Designing a minibinder for a bacterial restriction-modification specificity domain

How can a small helical protein cover a long, oily surface with few polar groups to hold it in register? Hydrophobic side chains can shed water on such a surface, but their shapes must fit it. That was the problem posed by this site on a bacterial type I restriction modification DNA specificity domain-containing protein. All structures and outcomes here reflect a prediction model's reading of the interface, and none was measured at the bench.

The target sequence was: MPFEIPQNWSWCYLEDIATDDLGKTLDKVKNRGEYYPYLRSVNVRWGEISLDDLKEMRFEDKEINQYSIKKGDLLICEGGEAGRCAVWNNKENVLFQNAIHRVRFYNNINPYFYMYVLWLYNDLQILEEHSKGVTIKHLTKSSLNMIPLPLPPLREQKKIVDAFESICGNIHIIIDEL

The 67-residue starting binder was: TLKEKLDKVFEDWEDDDPGNPILGKLVKNSVKKFFKELAEKGGDKSEEIKEYVKKLLDFIRDILKKV

The two are predicted to dock like this:
Amino acid sequence: MPFEIPQNWSWCYLEDIATDDLGKTLDKVKNRGEYYPYLRSVNVRWGEISLDDLKEMRFEDKEINQYSIKKGDLLICEGGEAGRCAVWNNKENVLFQNAIHRVRFYNNINPYFYMYVLWLYNDLQILEEHSKGVTIKHLTKSSLNMIPLPLPPLREQKKIVDAFESICGNIHIIIDEL
Amino acid sequence: TLKEKLDKVFEDWEDDDPGNPILGKLVKNSVKKFFKELAEKGGDKSEEIKEYVKKLLDFIRDILKKV
């Protein structure tokens, strides 16, 4: 395990706490239905999602529920900078390409907590250790599920997120005053 | 130099053990990145920067005790 955790915490894997689904494959020959905007991996930044340059592809009506991202979903890049992730916090649903993992947590598990854990793991080079490929690294579903994740009680997840965001806010205030 | 002053403050903070391994690692990582940016940009900075950094570390210590 990557580090020691309190006795009231557990180690888990992503499949224990969430579903993981990839988006639709772009295939200009085979795709059917109406054109809709969709997210690509370049739209997913660490902690934010850029909507500046959305592309469109065809989705059939019956596919819309399958490929919808909703508020609270964690979006993780499968490749490019593998592991780069952000929580979708908009009320509006959006569709997505197969270069993105849509991670939808069970119950009241905090998606921001796991966004920060993965961001930390990237900075500590833990995500790199689980990425596959020589030139272009990938985080497949199986690779993602091999990463040990800490599971604190739900109230602690929120407390950790709130405390960390408060500290980051103060760092930004100091930067702005310099 | 500013880098030396920031390194000393970071060393003192690194002896903190908050008992919450994820929050502690997140904070340490973010503060470390911030100090690196200050050192690369700042060169020799005033005692005002040292005062702001000390206030930030006191605030962080207070938050870490509550979690």

The site ran from a loop bearing the target's Phe3 and Trp9, across helical residues such as Leu120 and Phe164, to Leu178. The binder laid its second and third helices along it. Each round made substitutions in the baseline, the best design up to that point.

The first round combined L23V, K25R and F59A. The binder's Leu23 had rested on the target's Ile160, Ala163 and Phe164, its Lys25 on Phe3 and Leu120, and its Phe59 on Ile167 and Asn170. The variant scored below the baseline, and the model could not place it reliably. Shrinking the leucine and phenylalanine may have left gaps, though the arginine could also have contributed.

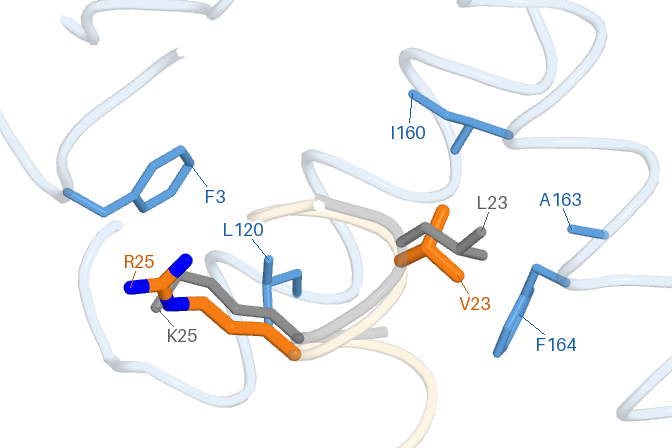
L23V and K25R beside the target's Phe3, Leu120, Ile160 and Phe164, with old side chains gray, new ones orange and target residues blue. In every panel, a dashed line is a polar contact in that particular model; the text follows the consensus of the predictions, so the two can differ.

Round two paired K33H with L56V. Lys33 had formed a salt bridge to the target's Asp123, while Leu56 lay against the target's Ile171 and Ile174. Predicted affinity was lower, with no dependable binding geometry. Histidine is shorter than lysine and mostly uncharged, and valine has less reach than leucine, so either contact could have suffered.

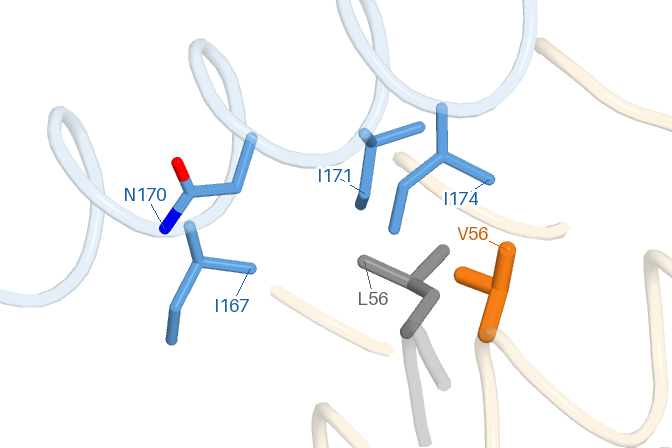
L56V with the target's Ile167, Asn170, Ile171 and Ile174.

L23H came next, alone, replacing the leucine that met the target's Ile160, Ala163 and Phe164. It scored far below the baseline, and its placement was uncertain. Burying histidine's polar nitrogens without hydrogen-bond partners is costly, which probably made it a poor match for this oily patch.

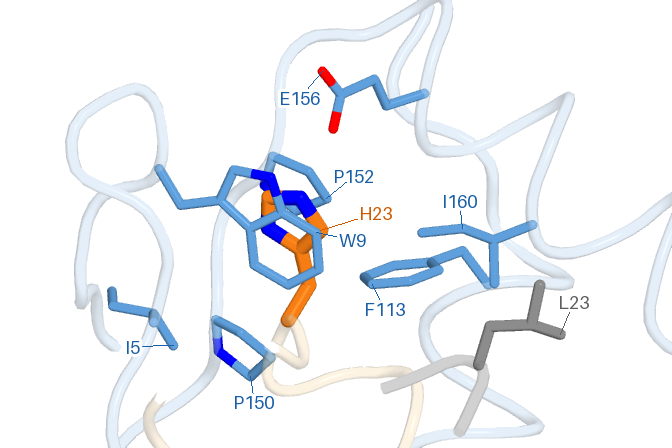
L23H laid onto the earlier design's pose, with target residues including Trp9, Phe113 and Ile160.

In round four, D12E changed a residue in the binder's first helix that had no consistent contact with the target. Predicted affinity came out higher, and Glu12 joined the baseline. It made no steady contact either, although elsewhere the binder's Glu37 now leaned on the target's Ile175. Glutamate favors helices more than aspartate does, so it may have steadied the fold, but the contacts gave no direct explanation.

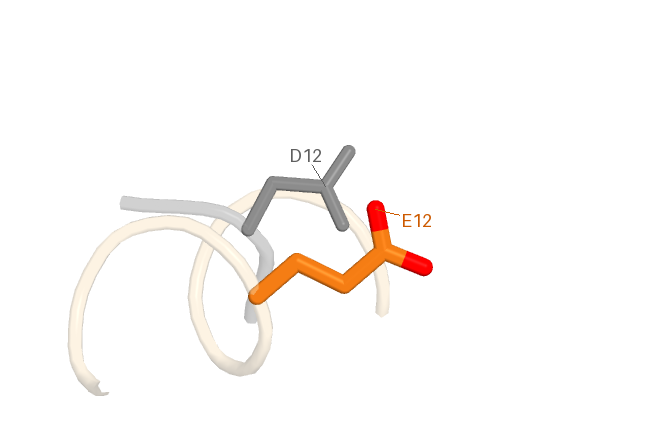
D12E, with no target residue close enough to draw.

Round five brought N20I, F34H and K41S together. Asn20 had touched the target's Trp9 and Ile160, Phe34 had covered Ile171, Ile174 and Ile175, and Lys41 had only grazed Ile175. The result fell far below the baseline, without a trustworthy model of the complex. A polar ring among isoleucines was a plausible culprit, though its effect could not be separated from the others.

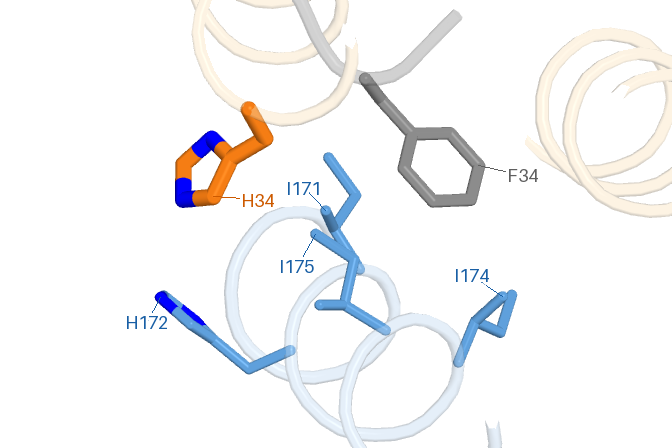
F34H with the target's Ile171, His172, Ile174 and Ile175.

The sixth round tried K5R, N20G and Y52Q. Lys5 had no regular target partner, and Asn20 sat against Trp9 and Ile160. Tyr52 had contacted the target's Ile174, Glu177 and Leu178, with a hydrogen bond to Glu177. This combination scored above the baseline, and all three substitutions were kept. Neither Arg5 nor Gly20 steadily touched the target. Gln52 retained Ile174 and the hydrogen bond, while the binder's Leu38 settled onto Leu178. Glycine may have eased the turn into the second helix, and glutamine showed that the hydrogen bond needed no aromatic ring, but no one substitution could claim the gain.

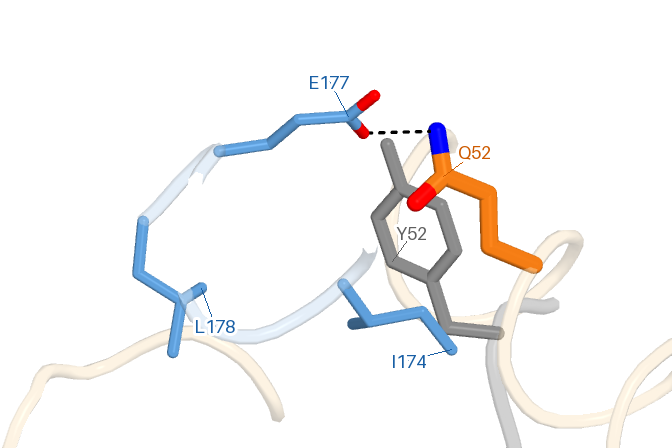
Y52Q with the target's Ile174, Glu177 and Leu178.

Round seven made V53L, enlarging a valine that just brushed the target's Ile174. Predicted affinity was much lower. Leu53 found no lasting contact, the binder's Gln52 lost both Ile174 and its hydrogen bond to Glu177, and Glu37 left Ile175. The extra bulk may have shifted the binder's helices and disturbed their hold on this end of the site.

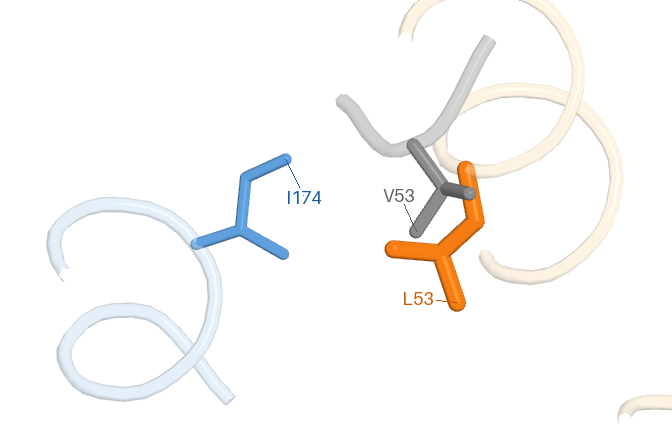
V53L beside the target's Ile174.

In round eight, P18S and L38N accompanied V53L. Pro18 had lightly touched the target's Trp9 and Glu156, Leu38 had lain on Leu178, and Val53 had skimmed Ile174. The variant scored well below the baseline. None of the new residues held a steady contact, and Glu37 again lost Ile175. Asparagine was probably a poor partner for Leu178, but V53L had already caused a large drop by itself.

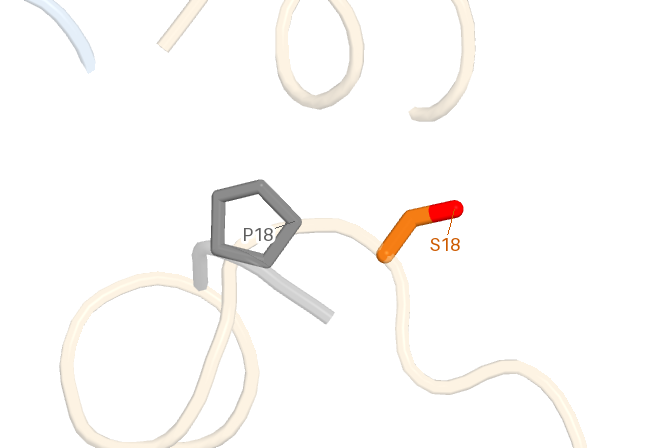
P18S, with the old binder laid onto the new pose and no target residue close enough to draw.

Round nine turned to P21I. At the start of the binder's second helix, Pro21 had nestled among the target's Phe3, Ile5, Pro6 and Trp9. Predicted affinity was far lower. Ile21 reached only Phe3 and Glu4, and the neighboring Ile22 lost the target's Val117. Hydrophobicity alone was apparently not enough: proline's compact ring probably both fitted this recess and helped start the helix.

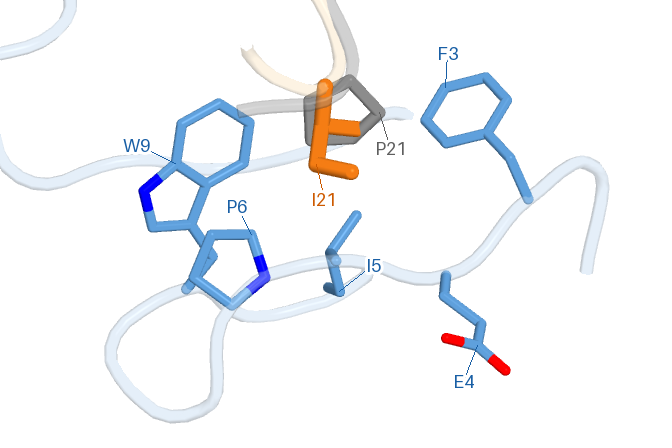
P21I with the target's Phe3, Glu4, Ile5, Pro6 and Trp9.

The tenth round combined L23M, L26F and E37W. Leu23 had met the target's Ile160, Ala163 and Phe164, Leu26 had met Tyr116, Leu120 and Phe164, and Glu37 had met Ile175. The design landed far below the baseline, with no convincing placement. Both leucines bordered Phe164, so a longer chain and a broad ring may have crowded that region. The tryptophan's share was unknown.

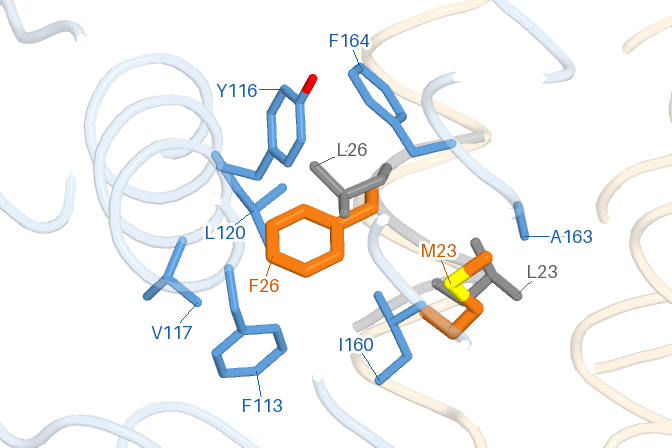
L26F and L23M with target residues including Tyr116, Leu120, Ile160 and Phe164.

Round eleven tested L26Y alone, at the leucine lying against the target's Tyr116, Leu120 and Phe164. Predicted affinity was sharply lower, and the binding geometry was again unresolved. Together with the previous round, this suggested too little room for an aromatic ring, with tyrosine perhaps also paying to bury its hydroxyl.

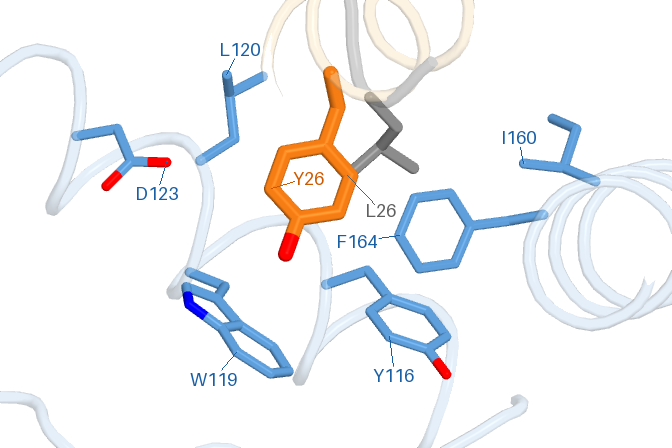
L26Y with target residues including Tyr116, Trp119, Leu120 and Phe164.

L23F and K41E made up round twelve. Leu23 had occupied the patch formed by the target's Ile160, Ala163 and Phe164, and Lys41 by now rested on Leu178. The pair scored far below the baseline and yielded no reliable complex. Every variant with a smaller, polar, longer or aromatic residue at position 23 had lost ground, consistent with a space shaped for leucine, although only histidine was tested alone.

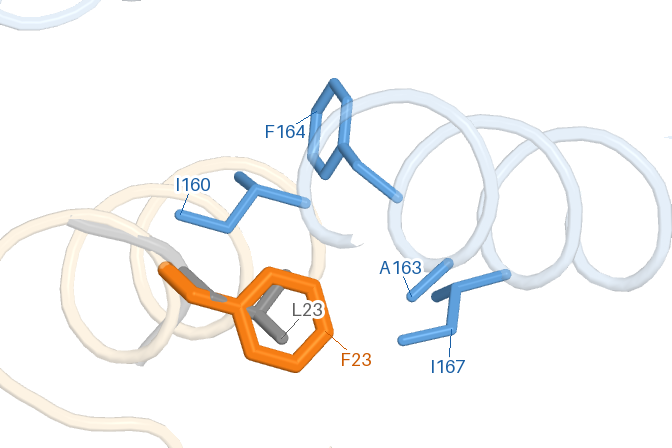
L23F with the target's Ile160, Ala163, Phe164 and Ile167.

Round thirteen introduced D15V, P21Y and V27M. Asp15 had no stable target contact, Pro21 sat against the target's Phe3, Ile5, Pro6 and Trp9, and Val27 touched Ile167. A much lower predicted affinity followed, and the model was unsure where the binder belonged. Losing the proline could have sufficed, as round nine suggested, but the other substitutions may have added to the cost.

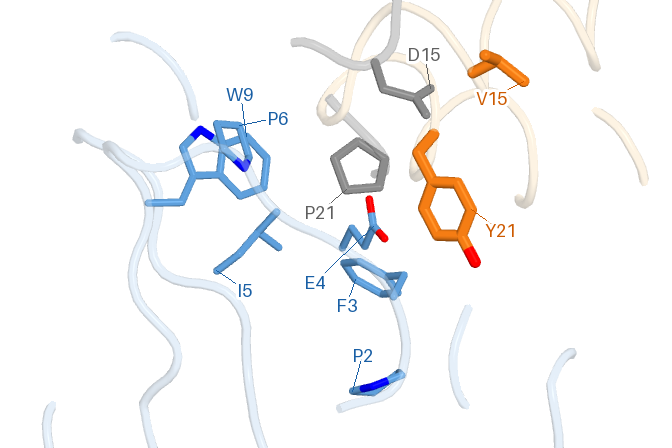
P21Y and D15V with target residues including Phe3, Ile5, Pro6 and Trp9.

In round fourteen the substitutions were P18L, E37D and L56H. Pro18 had grazed the target's Trp9 and Glu156, Glu37 had leaned on Ile175, and Leu56 had lain across Asn170, Ile171 and Ile174. The score was far below the baseline's, with no well-defined binding mode. Histidine in a largely nonpolar patch was one possible cause, and aspartate's shorter reach was another.

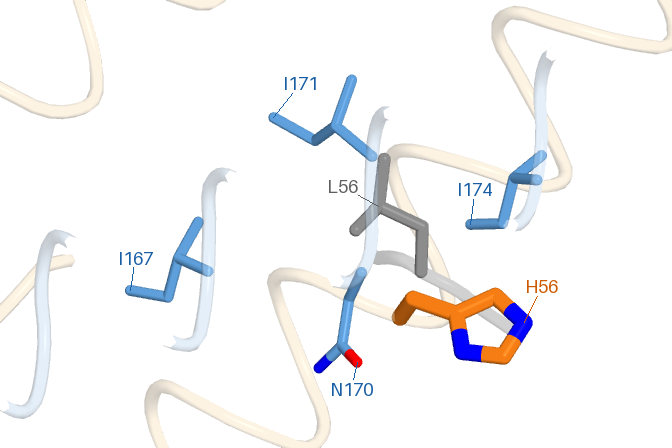
L56H with the target's Ile167, Asn170, Ile171 and Ile174.

Round fifteen paired V31L with E37F. Val31 had made no regular contact, while Glu37 lay on the target's Ile175. Predicted affinity was higher, and both substitutions were carried forward. Phe37 covered Ile175 and Leu178, though the binder's Val27 gave up Ile167 and its Leu38 gave up Leu178. Leu31 still had no steady target partner. An uncharged ring plausibly suited these aliphatic residues better than a carboxylate, but Leu31 might have helped within the binder. The earlier tryptophan at position 37 had come with changes to key leucines, so it was no fair comparison.

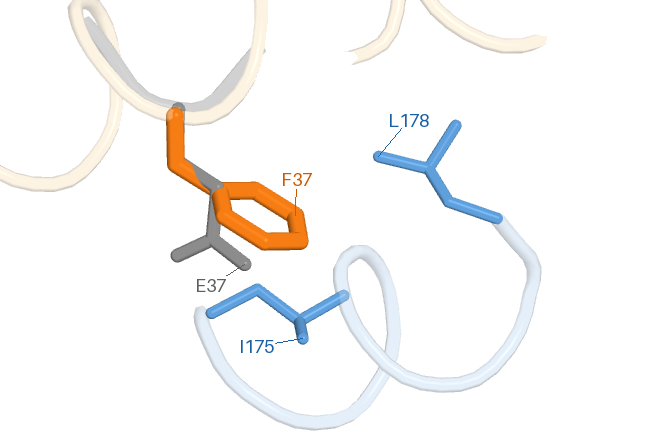
E37F with the target's Ile175 and Leu178.

Round sixteen altered the third helix with L56T, I60S and I63V. Leu56 had contacted the target's Asn170, Ile171 and Ile174, Ile60 had contacted Ile167, and Ile63 had contacted Ala163 and Ile167. The variant scored a long way below the baseline. Ser60 and Val63 kept their partners, but Thr56 only skimmed the surface. Although Val27 regained Ile167, the binder's Phe37 lost Leu178, and its Ile49 lost Ile174 and Leu178. Smaller, more polar side chains probably loosened the whole helix.

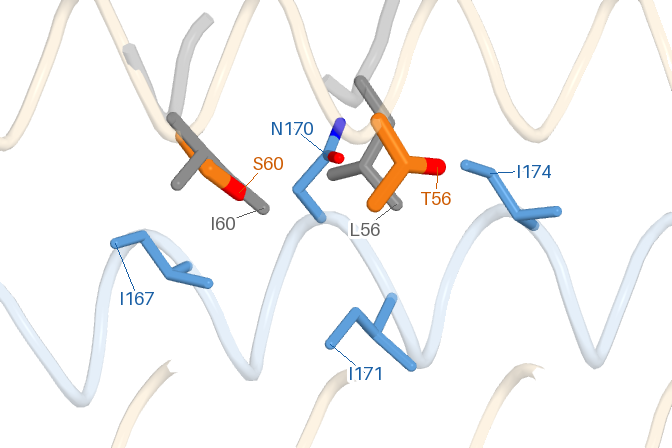
L56T and I60S with the target's Ile167, Asn170, Ile171 and Ile174.

In round seventeen, D16F replaced a loop aspartate with no persistent target contact. Predicted affinity was far lower. Phe16 found no partner either, and the distant Ile49 lost the target's Ile174. The contacts did little to explain so large a drop, though the aspartate may have helped shape the binder's loop.

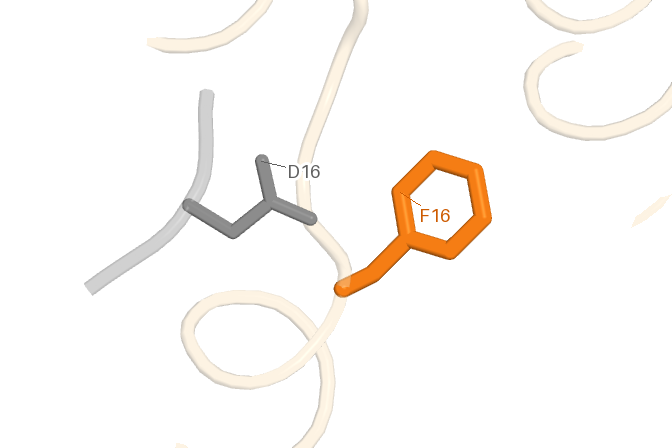
D16F, with the old binder laid onto the new pose and no target residue close enough to draw.

Round eighteen made G19P in the same loop, where the glycine had no steady hold on the target. It scored below the baseline. Pro19 added no contact, so any explanation was indirect: proline may have forbidden a backbone bend that glycine allowed.

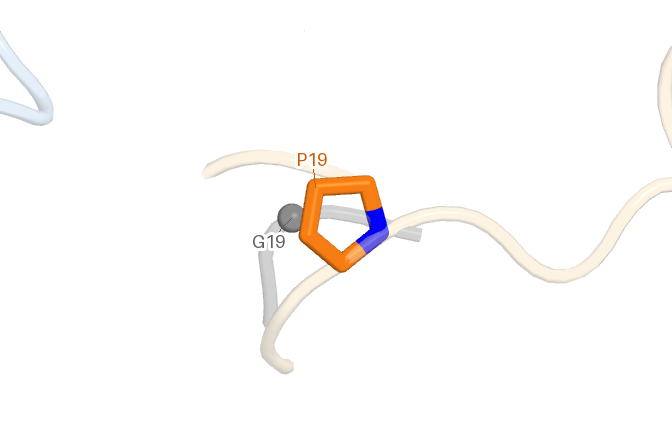
G19P, with no target residue close enough to draw.

The best design was therefore the one from round fifteen, carrying K5R, D12E, N20G, V31L, E37F and Y52Q. It scored far above the starting binder, and its interface was predicted with confidence.

Its sequence was: TLKERLDKVFEEWEDDDPGGPILGKLVKNSLKKFFKFLAEKGGDKSEEIKEQVKKLLDFIRDILKKV

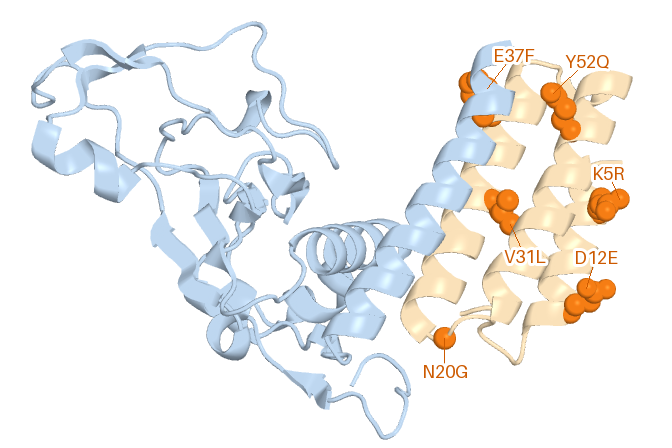
The final complex, with the target pale blue, the binder pale orange and side chains that differ from the start as orange spheres.

What did this target want? The predictions favored a continuous, closely fitted hydrophobic face. At one end, that meant the binder's compact Pro21, with Ile22 alongside, against the target's Phe3 and Trp9. In the middle, it meant leucines at 23 and 26 around the target's Phe164. Farther along, the preferred design placed Phe34 and Phe37 over the target's Ile175, and kept full-sized nonpolar residues at 56, 59, 60 and 63 along the helix bearing Ile167 and Ile171, although these were varied only in combinations. Its polar contacts came from Asn29 and Lys33 to the target's Asp123, and from Gln52 to Glu177.

The predictions disfavored polar groups in the oily patches, aromatic rings in place of the central leucines, and extra bulk at position 53. They also favored keeping Asp16 and Gly19 in the binder's loop, where substitutions lowered predicted affinity even without steadily touching the target.